The surface we are covering is mostly helical. It runs from Glu and Tyr side chains on one helix of the target, a Fido domain-containing protein, across a short loop to a second helix bearing tryptophan and histidine.

Here is the target: MNIPFLFAGIDRLKSCLDSLRPLPEHTVRTLHEQQVLEWTYHSNAIEGNTLTLKETKVVLEGITIGGKPLREHFEVINHKEAIDYVEAIVQSQDALSEWQIKSIHHLVLKNIDDRNAGQYRQENVVIAGAEHVPPDFIKVPEAMAALMDWYSRSINLHPMECAARLHVDFVGIHPFVDGNGRTSRLLMNFELMRRGFLPVIIPVERRLGYYDALDTAHTRGDYSPFIDLVAGLEQTALERYLRIIQGSKDA

And here is the starting minibinder, which meets it with two helices: NELLEIVKKLDHKKIEGYVMAMDAVQDNKKLSKEEKEKIKKKVFEFFKGIEKSLDKLDKAIREAQ

Modelled complex:
């Protein structure tokens, strides 16, 4: 599909949602609860967390799952705290800072790897299964500064493109020893949410296509497959949200 | 550099303090939902102020090197 045509369709759906405000309070609350659950489950599952959607819900309610590692419980709790922090930044209307990126990462790895939480890597890494090789660790601070400079000037990009490029370029730098995938998805959704769009949730079932799109962008400079993935998921999310909201209003 | 390591330690404690403060507000049974949201906003602004101070301190240390 032609990307500008896809963006126009997404913009129309968002305008339709905006025209229905104020939205039904209880419907919005339950949709948000489901969104937080699905985002937490899928983002962790992409990284190898073995908790199911139902088990993730139970952990978010404060209950330990027998037979599952303590690390996986922290991954769930931490991701929820990171979502709350991202939402607080959105509500503040502040510009995203490099320190806030480190704070997001700190939350993701809190009680899992406190030594590395919020700290740029001091060693070189490879991304398993990817052709792309991240920059030398000595170059990470410079690369992150350049990313933030690009982001500060990105206002003229469509929100879907800006969010997609932020994710791709961040994970291509791979600035941390671990937690880069979850952090990149949190940053992508920060950009979408601050622009008034729904967060995108990449299903774990789409993991191979997701990795292929990232590698294409990193090795060939072709962002179109990743932008197409993110835009398609946003369109589906908006269509579902609108159906539920309109169903509540019809009652 | 030992001074920069102190800045890193302060940043870690900042995050821990933020989570503790947010949990304490959320768990307070005397506060209404609206009051919790107002206080959480103030906690976030306080945390942001500490972040700015740490950034200035980090910059000053690096410029002195």
């Amino acid at each position: 599909m032609n990307i500008p045509f896809l963006f126009a369709g997404i913009d129309r759906l968002k305008s339709c949602l905006d025209s229905l405000r104020p939205l039904p309070e209880h419907t919005v609350r339950t949709l948000h609860e489901q969104q937080v659950l699905e985002w937490t489950y899928h983002s962790n599952a992409i990284e190898g967390n073995t908790l199911t959607l139902k088990e993730t819900k139970v952990v978010l309610e404060g209950i330990t799952i027998g037979g599952k590692p303590l690390r996986e419980h922290f991954e769930v709790i931490n991701h929820k705290e990171a979502i709350d922090y991202v939402e607080a930044i959105v509500q503040s209307q502040d510009a995203l800072s490099e320190w806030q990126i480190k704070s997001i990462h700190h939350l993701v790895l809190k009680n899992i790897d406190d030594r590395n939480a919020g700290q740029y890597r001091q060693e070189n890494v490879v991304i398993a299964g990817a052709e792309h090789v991240p920059p030398d660790f000595i170059k990470v601070p410079e690369a992150m500064a350049a990313l933030m400079d690009w982001y500060s000037r990105s206002i003229n990009l469509h929100p879907m493109e800006c969010a997609a490029r932020l994710h791709v370029d961040f994970v291509g730098i791979h600035p941390f020893v671990d937690g880069n995938g979850r952090t990149s998805r949190l940053l992508m959704n920060f950009e979408l949410m601050r622009r008034g769009f729904l967060p995108v949730i990449i299903p774990v079932e789409r993991r191979l296509g997701y990795y292929d799109a990232l590698d294409t962008a990193h090795t060939r400079g072709d962002y179109s497959p990743f932008i197409d993935l993110v835009a398609g998921l946003e369109q589906t999310a908006l269509e579902r949200y609108l159906r539920i909201i309109q169903g509540s209003k019809d009652a | 550099n030992e001074l920069l390591e102190i800045v890193k330690k302060l940043d870690h404690k900042k995050i821990e303090g933020y989570v503790m403060a947010m949990d304490a507000v959320q768990d307070n049974k005397k506060l209404s939902k609206e009051e919790k949201e107002k206080i959480k906003k103030k906690v976030f602004e306080f945390f942001k102020g500490i972040e700015k101070s740490l950034d200035k301190l980090d910059k000053a240390i690096r410029e002195a090197q």

Every structure and every effect on binding here is computed, not measured. Each round mutates the working design, the best so far, and is compared with it.

We begin with Ile15Val, in the binder's first helix, where the isoleucine rests against the target's Ser103, His106 and Leu107. Predicted affinity decreases relative to the working design. The variant has no reliable placement, but valine is one carbon shorter and probably underfills this spot. We keep isoleucine.

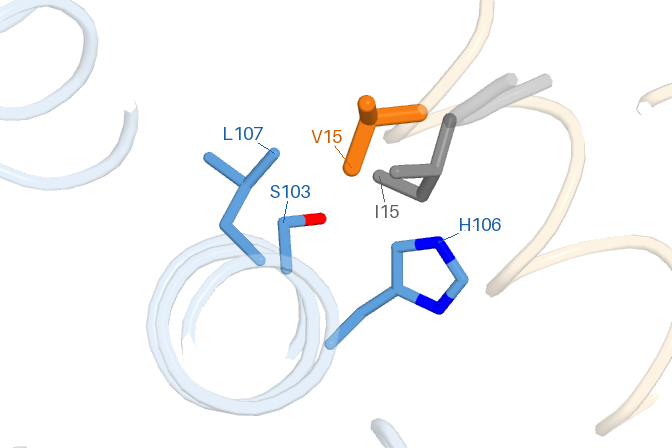
Binder mutation Ile15Val beside target Ser103, His106 and Leu107, with the old side chain gray, the new one orange and target residues blue. The close-ups each come from a single predicted structure, whose polar contacts are dashed; the description keeps to bonds found in a majority of the models.

Next comes Tyr18Ile/Glu51Asp. The binder's Tyr18 lies against target Tyr85, and Glu51, on its second helix, against target Trp99. With both in place, the binder is predicted to fall far short of the working design. Its position becomes uncertain. Losing a ring or shortening the acid could each cost aromatic contact, and we cannot separate them.

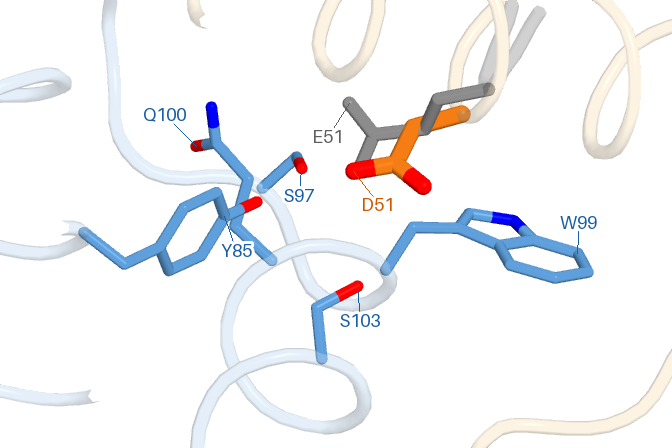
Glu51Asp laid onto the earlier pose, near target Tyr85, Ser97, Trp99, Gln100 and Ser103.

Now take Ile15Leu/Glu51Asp, altering the binder's contacts with target Ser103, His106 and Leu107, and with Trp99. The modelled complex is much less stable. No dependable structure emerges. Leucine has isoleucine's volume with different branching, so shape may matter, though the aspartate could account for everything.

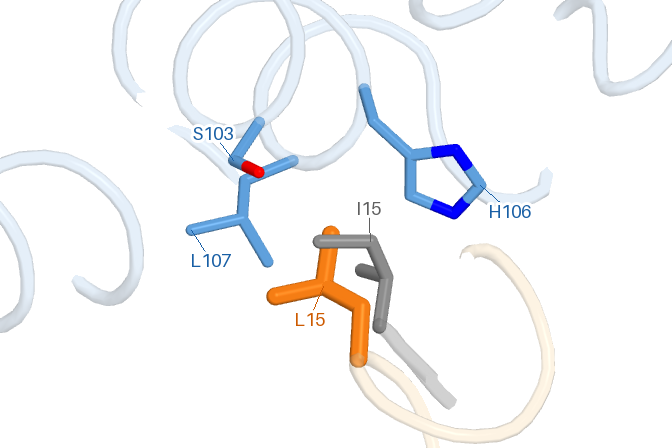
Ile15Leu beside target Ser103, His106 and Leu107.

Lys14Phe/Ile15Phe puts rings at that same isoleucine and at its neighbour, a lysine that just grazes target Trp99 and Ser103. This leaves us a far weaker predicted binder. Again the docking is unclear. Two adjacent rings may crowd the target helix, but neither is tested alone.

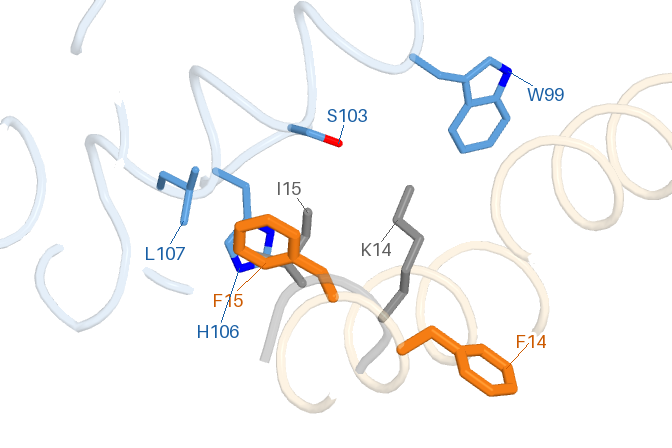
Lys14Phe/Ile15Phe laid onto the earlier pose, near target Trp99, Ser103, His106 and Leu107.

We turn to Asp11Gln/Asp55Gln. These aspartates, one on each binder helix, both touch target Trp99, and Asp55 hydrogen-bonds to it. Swap in the glutamines and the binder is expected to end up stronger. Both still touch Trp99, and Gln11 adds a hydrogen bond to target Ser103, while the one from position 55 goes. Binder Val19 picks up target Lys110, and binder Lys8 draws away from target Gln119. Longer, neutral side chains plausibly sit more comfortably beside a tryptophan ring, though the credit belongs to the pair. This becomes the working design.

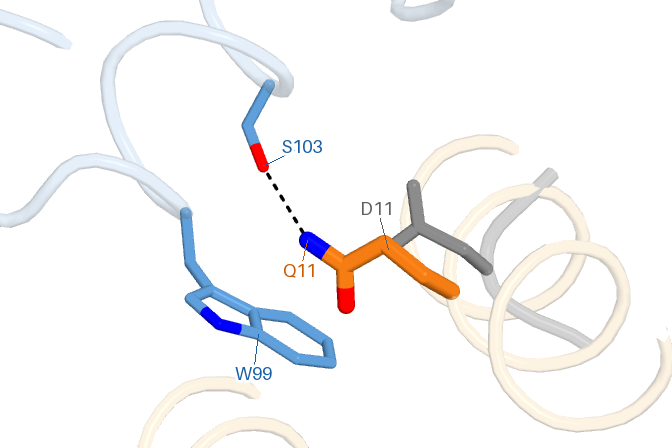
Asp11Gln beside target Trp99 and Ser103.

Then Lys8Asn, at the binder lysine that now only brushes target Gln119. Computed affinity roughly matches the working design. Asparagine makes the same faint contact, suggesting the lysine contributes little. Lys8 stays.

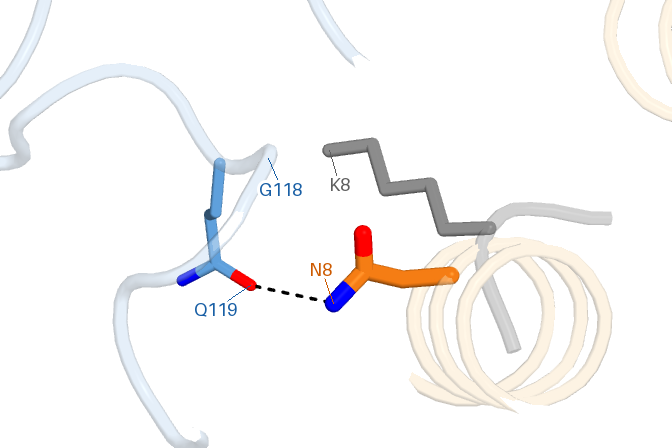
Lys8Asn near target Gly118 and Gln119.

Gln11Trp replaces the binder glutamine that leans on target Trp99 and bonds to Ser103. With tryptophan in place, the binder appears in the prediction to underperform badly. The new ring finds no lasting partner, and binder Phe44 and Leu54 lose target Tyr85 and Trp99, respectively. A bulky ring probably cannot fit where glutamine does, and disturbs the wider interface.

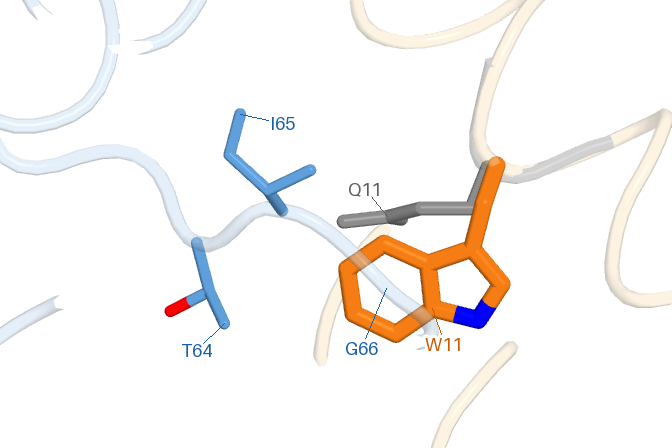
Gln11Trp, with the old binder laid onto the new pose, near target Thr64, Ile65 and Gly66.

On the binder's second helix we try Lys48Tyr/Leu54Arg. Lys48 forms a salt bridge with target Asp94, and Leu54 sits against Trp99. Following these mutations, the complex is predicted to be far less stable. We get no trustworthy arrangement. The pair removes a charge partner and puts a charge in a hydrophobic contact, and either could be costly.

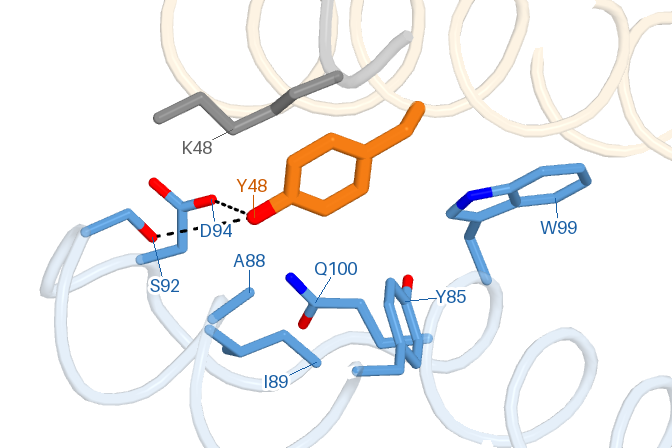
Lys48Tyr amid target Tyr85, Ala88, Ile89, Ser92, Asp94, Trp99 and Gln100.

Tyr18Phe/Glu51Asp revisits the binder residues touching target Tyr85 and Trp99. It leaves the binder much weaker by computation, with no settled placement. This time position 18 loses only a hydroxyl. Glu51Asp has now appeared in three large predicted losses, which makes it a suspect, but it never appears alone.

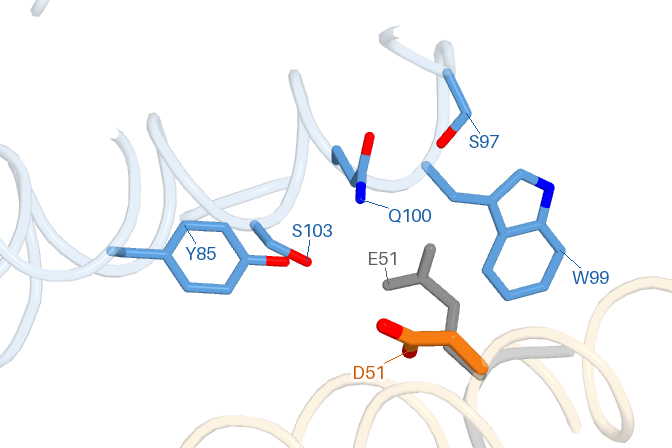
Glu51Asp laid onto the earlier pose, with target Tyr85, Ser97, Trp99, Gln100 and Ser103.

Next is Phe44Val/Gln55Ile. The binder's Phe44 nestles among target Tyr85, Ala88, Ile89 and Ser92, while Gln55 touches Trp99. Swap both in and the modelled binder ends up far weaker. Its binding mode is unresolved. Valine would leave a gap where the ring was, though isoleucine may contribute too.

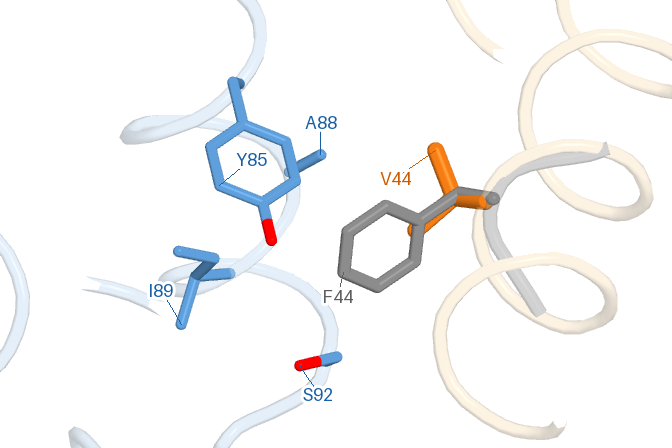
Phe44Val laid onto the earlier pose, facing target Tyr85, Ala88, Ile89 and Ser92.

Lys33Trp changes a binder lysine lying near a like charge, target Arg29. Predicted affinity is about level with the working design. The tryptophan makes no consistent contact, while binder Lys14 gains a hydrogen bond to target Ser103. The repulsion is presumably minor at this edge. We keep the lysine.

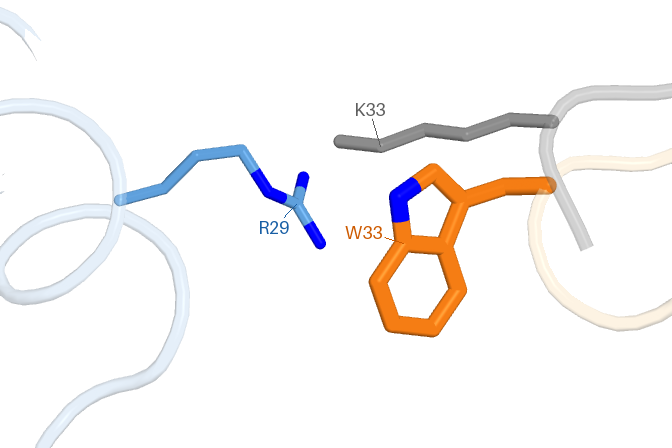
Lys33Trp near target Arg29.

Now Phe44Val by itself, at the binder ring contacting target Tyr85, Ala88, Ile89 and Ser92. With valine in place, the binder is expected to trail the working design by a wide margin. It cannot be placed with any certainty. This mutation is thus enough for a large loss, most likely because valine cannot cover that largely hydrophobic patch.

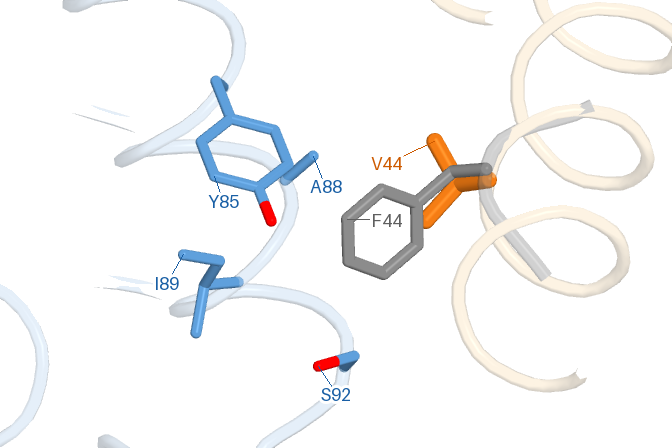
Phe44Val alone, laid onto the earlier pose, beside target Tyr85, Ala88, Ile89 and Ser92.

Lys8Glu reverses the charge of the binder residue that skims target Gln119. Following this mutation, the computed complex is more stable. Glu8 forms a salt bridge with target Lys102 and touches Trp99. Since neutral asparagine changed little, gaining an attraction seems to matter more than losing the positive charge. Elsewhere, binder Lys48, Glu51 and Lys52 gain contacts with target Ser92, Ser97 and Asp94, respectively. Binder His12 and Ile15 let go of target His106 and Leu107, and Lys33 moves away from target Arg29. We carry Glu8 forward.

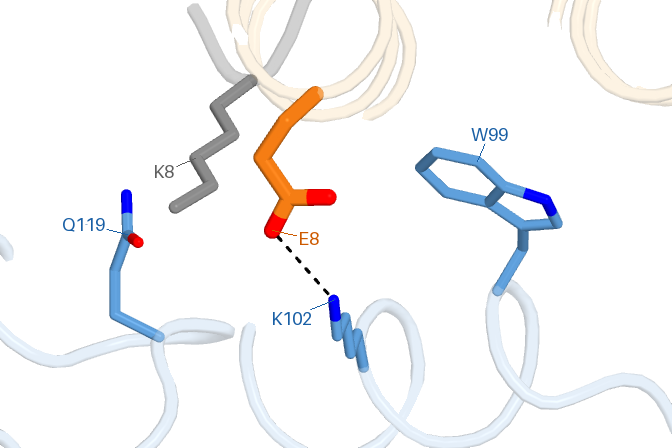
Lys8Glu with target Trp99, Lys102 and Gln119.

One turn along the binder helix is His12Phe, where the histidine touches and hydrogen-bonds to target Gln119. The mutation leaves us a stronger predicted binder. Phenylalanine gives up that bond but lies against target Lys102, His106, Gly118 and Gln119, so a nonpolar ring seems to fill this corner between helix and loop better. Binder Ile15 reaches target Tyr85 and Leu107, and Glu16 bonds to target His106, although binder Val19, Phe44 and Lys48 lose target Lys110, Tyr85 and Ser92. Phe12 joins the working design.

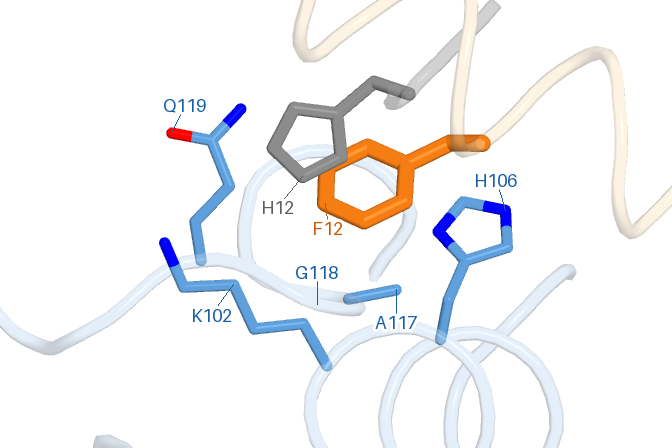
His12Phe among target Lys102, His106, Ala117, Gly118 and Gln119.

Gln55Phe places a ring where the binder's glutamine meets target Trp99. Swap it in and the binder is predicted to end up weaker. Phenylalanine still touches Trp99, but binder Leu54 no longer does, so the rigid ring may displace a neighbouring contact. Glutamine stays.

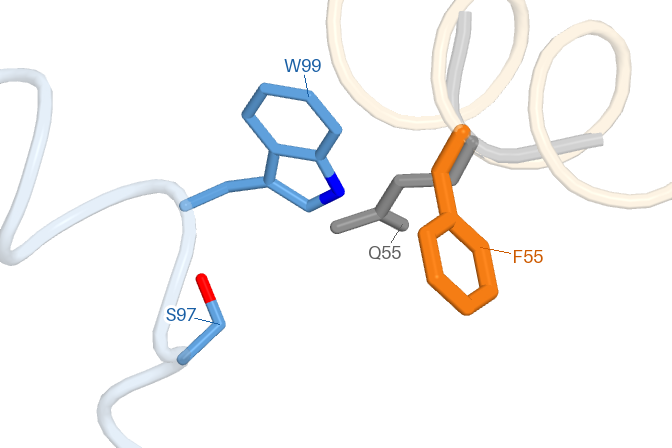
Gln55Phe beside target Ser97 and Trp99.

Glu63Lys reverses a charge near the binder's C-terminus, where the glutamate has no regular target partner. Modelled affinity is essentially unchanged. Lysine finds no partner either, as we might expect outside the interface, and we keep Glu63.

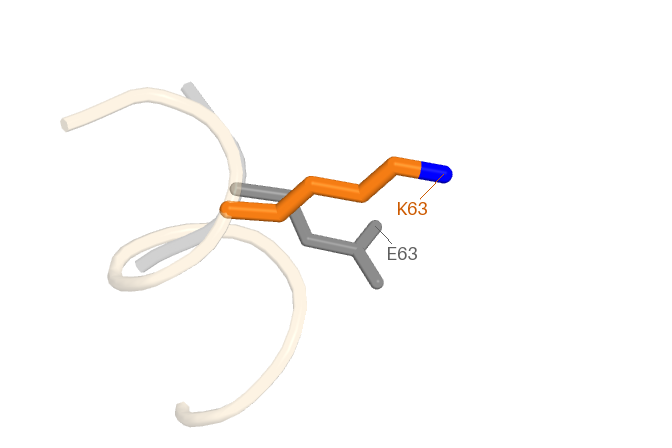
Glu63Lys, with no target residue close enough to draw.

The best design overall carries Lys8Glu/Asp11Gln/His12Phe/Asp55Gln. It is predicted to bind far better than the start, with a confidently modelled interface.

Here is its sequence: NELLEIVEKLQFKKIEGYVMAMDAVQDNKKLSKEEKEKIKKKVFEFFKGIEKSLQKLDKAIREAQ

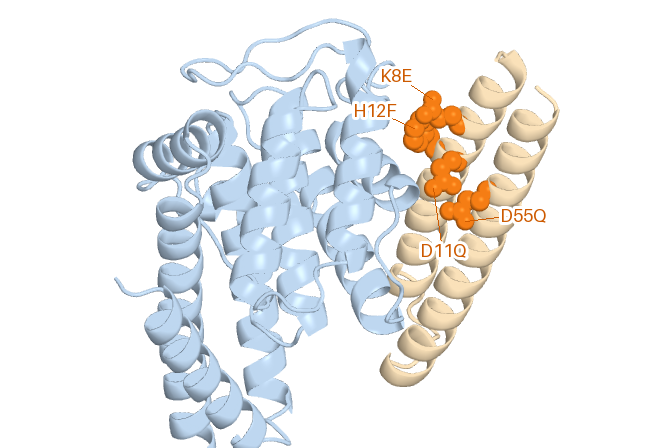
The whole final complex, target pale blue and binder pale orange, with side chains that differ from the start as orange spheres.

So what does this target want? The predictions favor well-fitted hydrophobic side chains on the binder: Phe44 against target Ala88, Ile89 and Ser92, Ile15 against Tyr85, Ser103, His106 and Leu107, and Phe12 between His106 and the Gly118 loop. Around target Trp99 they favor glutamines at binder positions 11 and 55, tested as a pair, and they reward an acid at position 8, facing target Lys102. Binder Tyr18 on target Tyr85, Lys48 on Asp94, and Glu51 and Leu54 on Trp99 look worth preserving, though each is changed only alongside another mutation.

The predictions argue against shrinking binder positions 15 or 44 to valine, against large rings at 11 or 55 and, less certainly, against aspartate at 51. The mutations tried at 33 and 63 make little computed difference.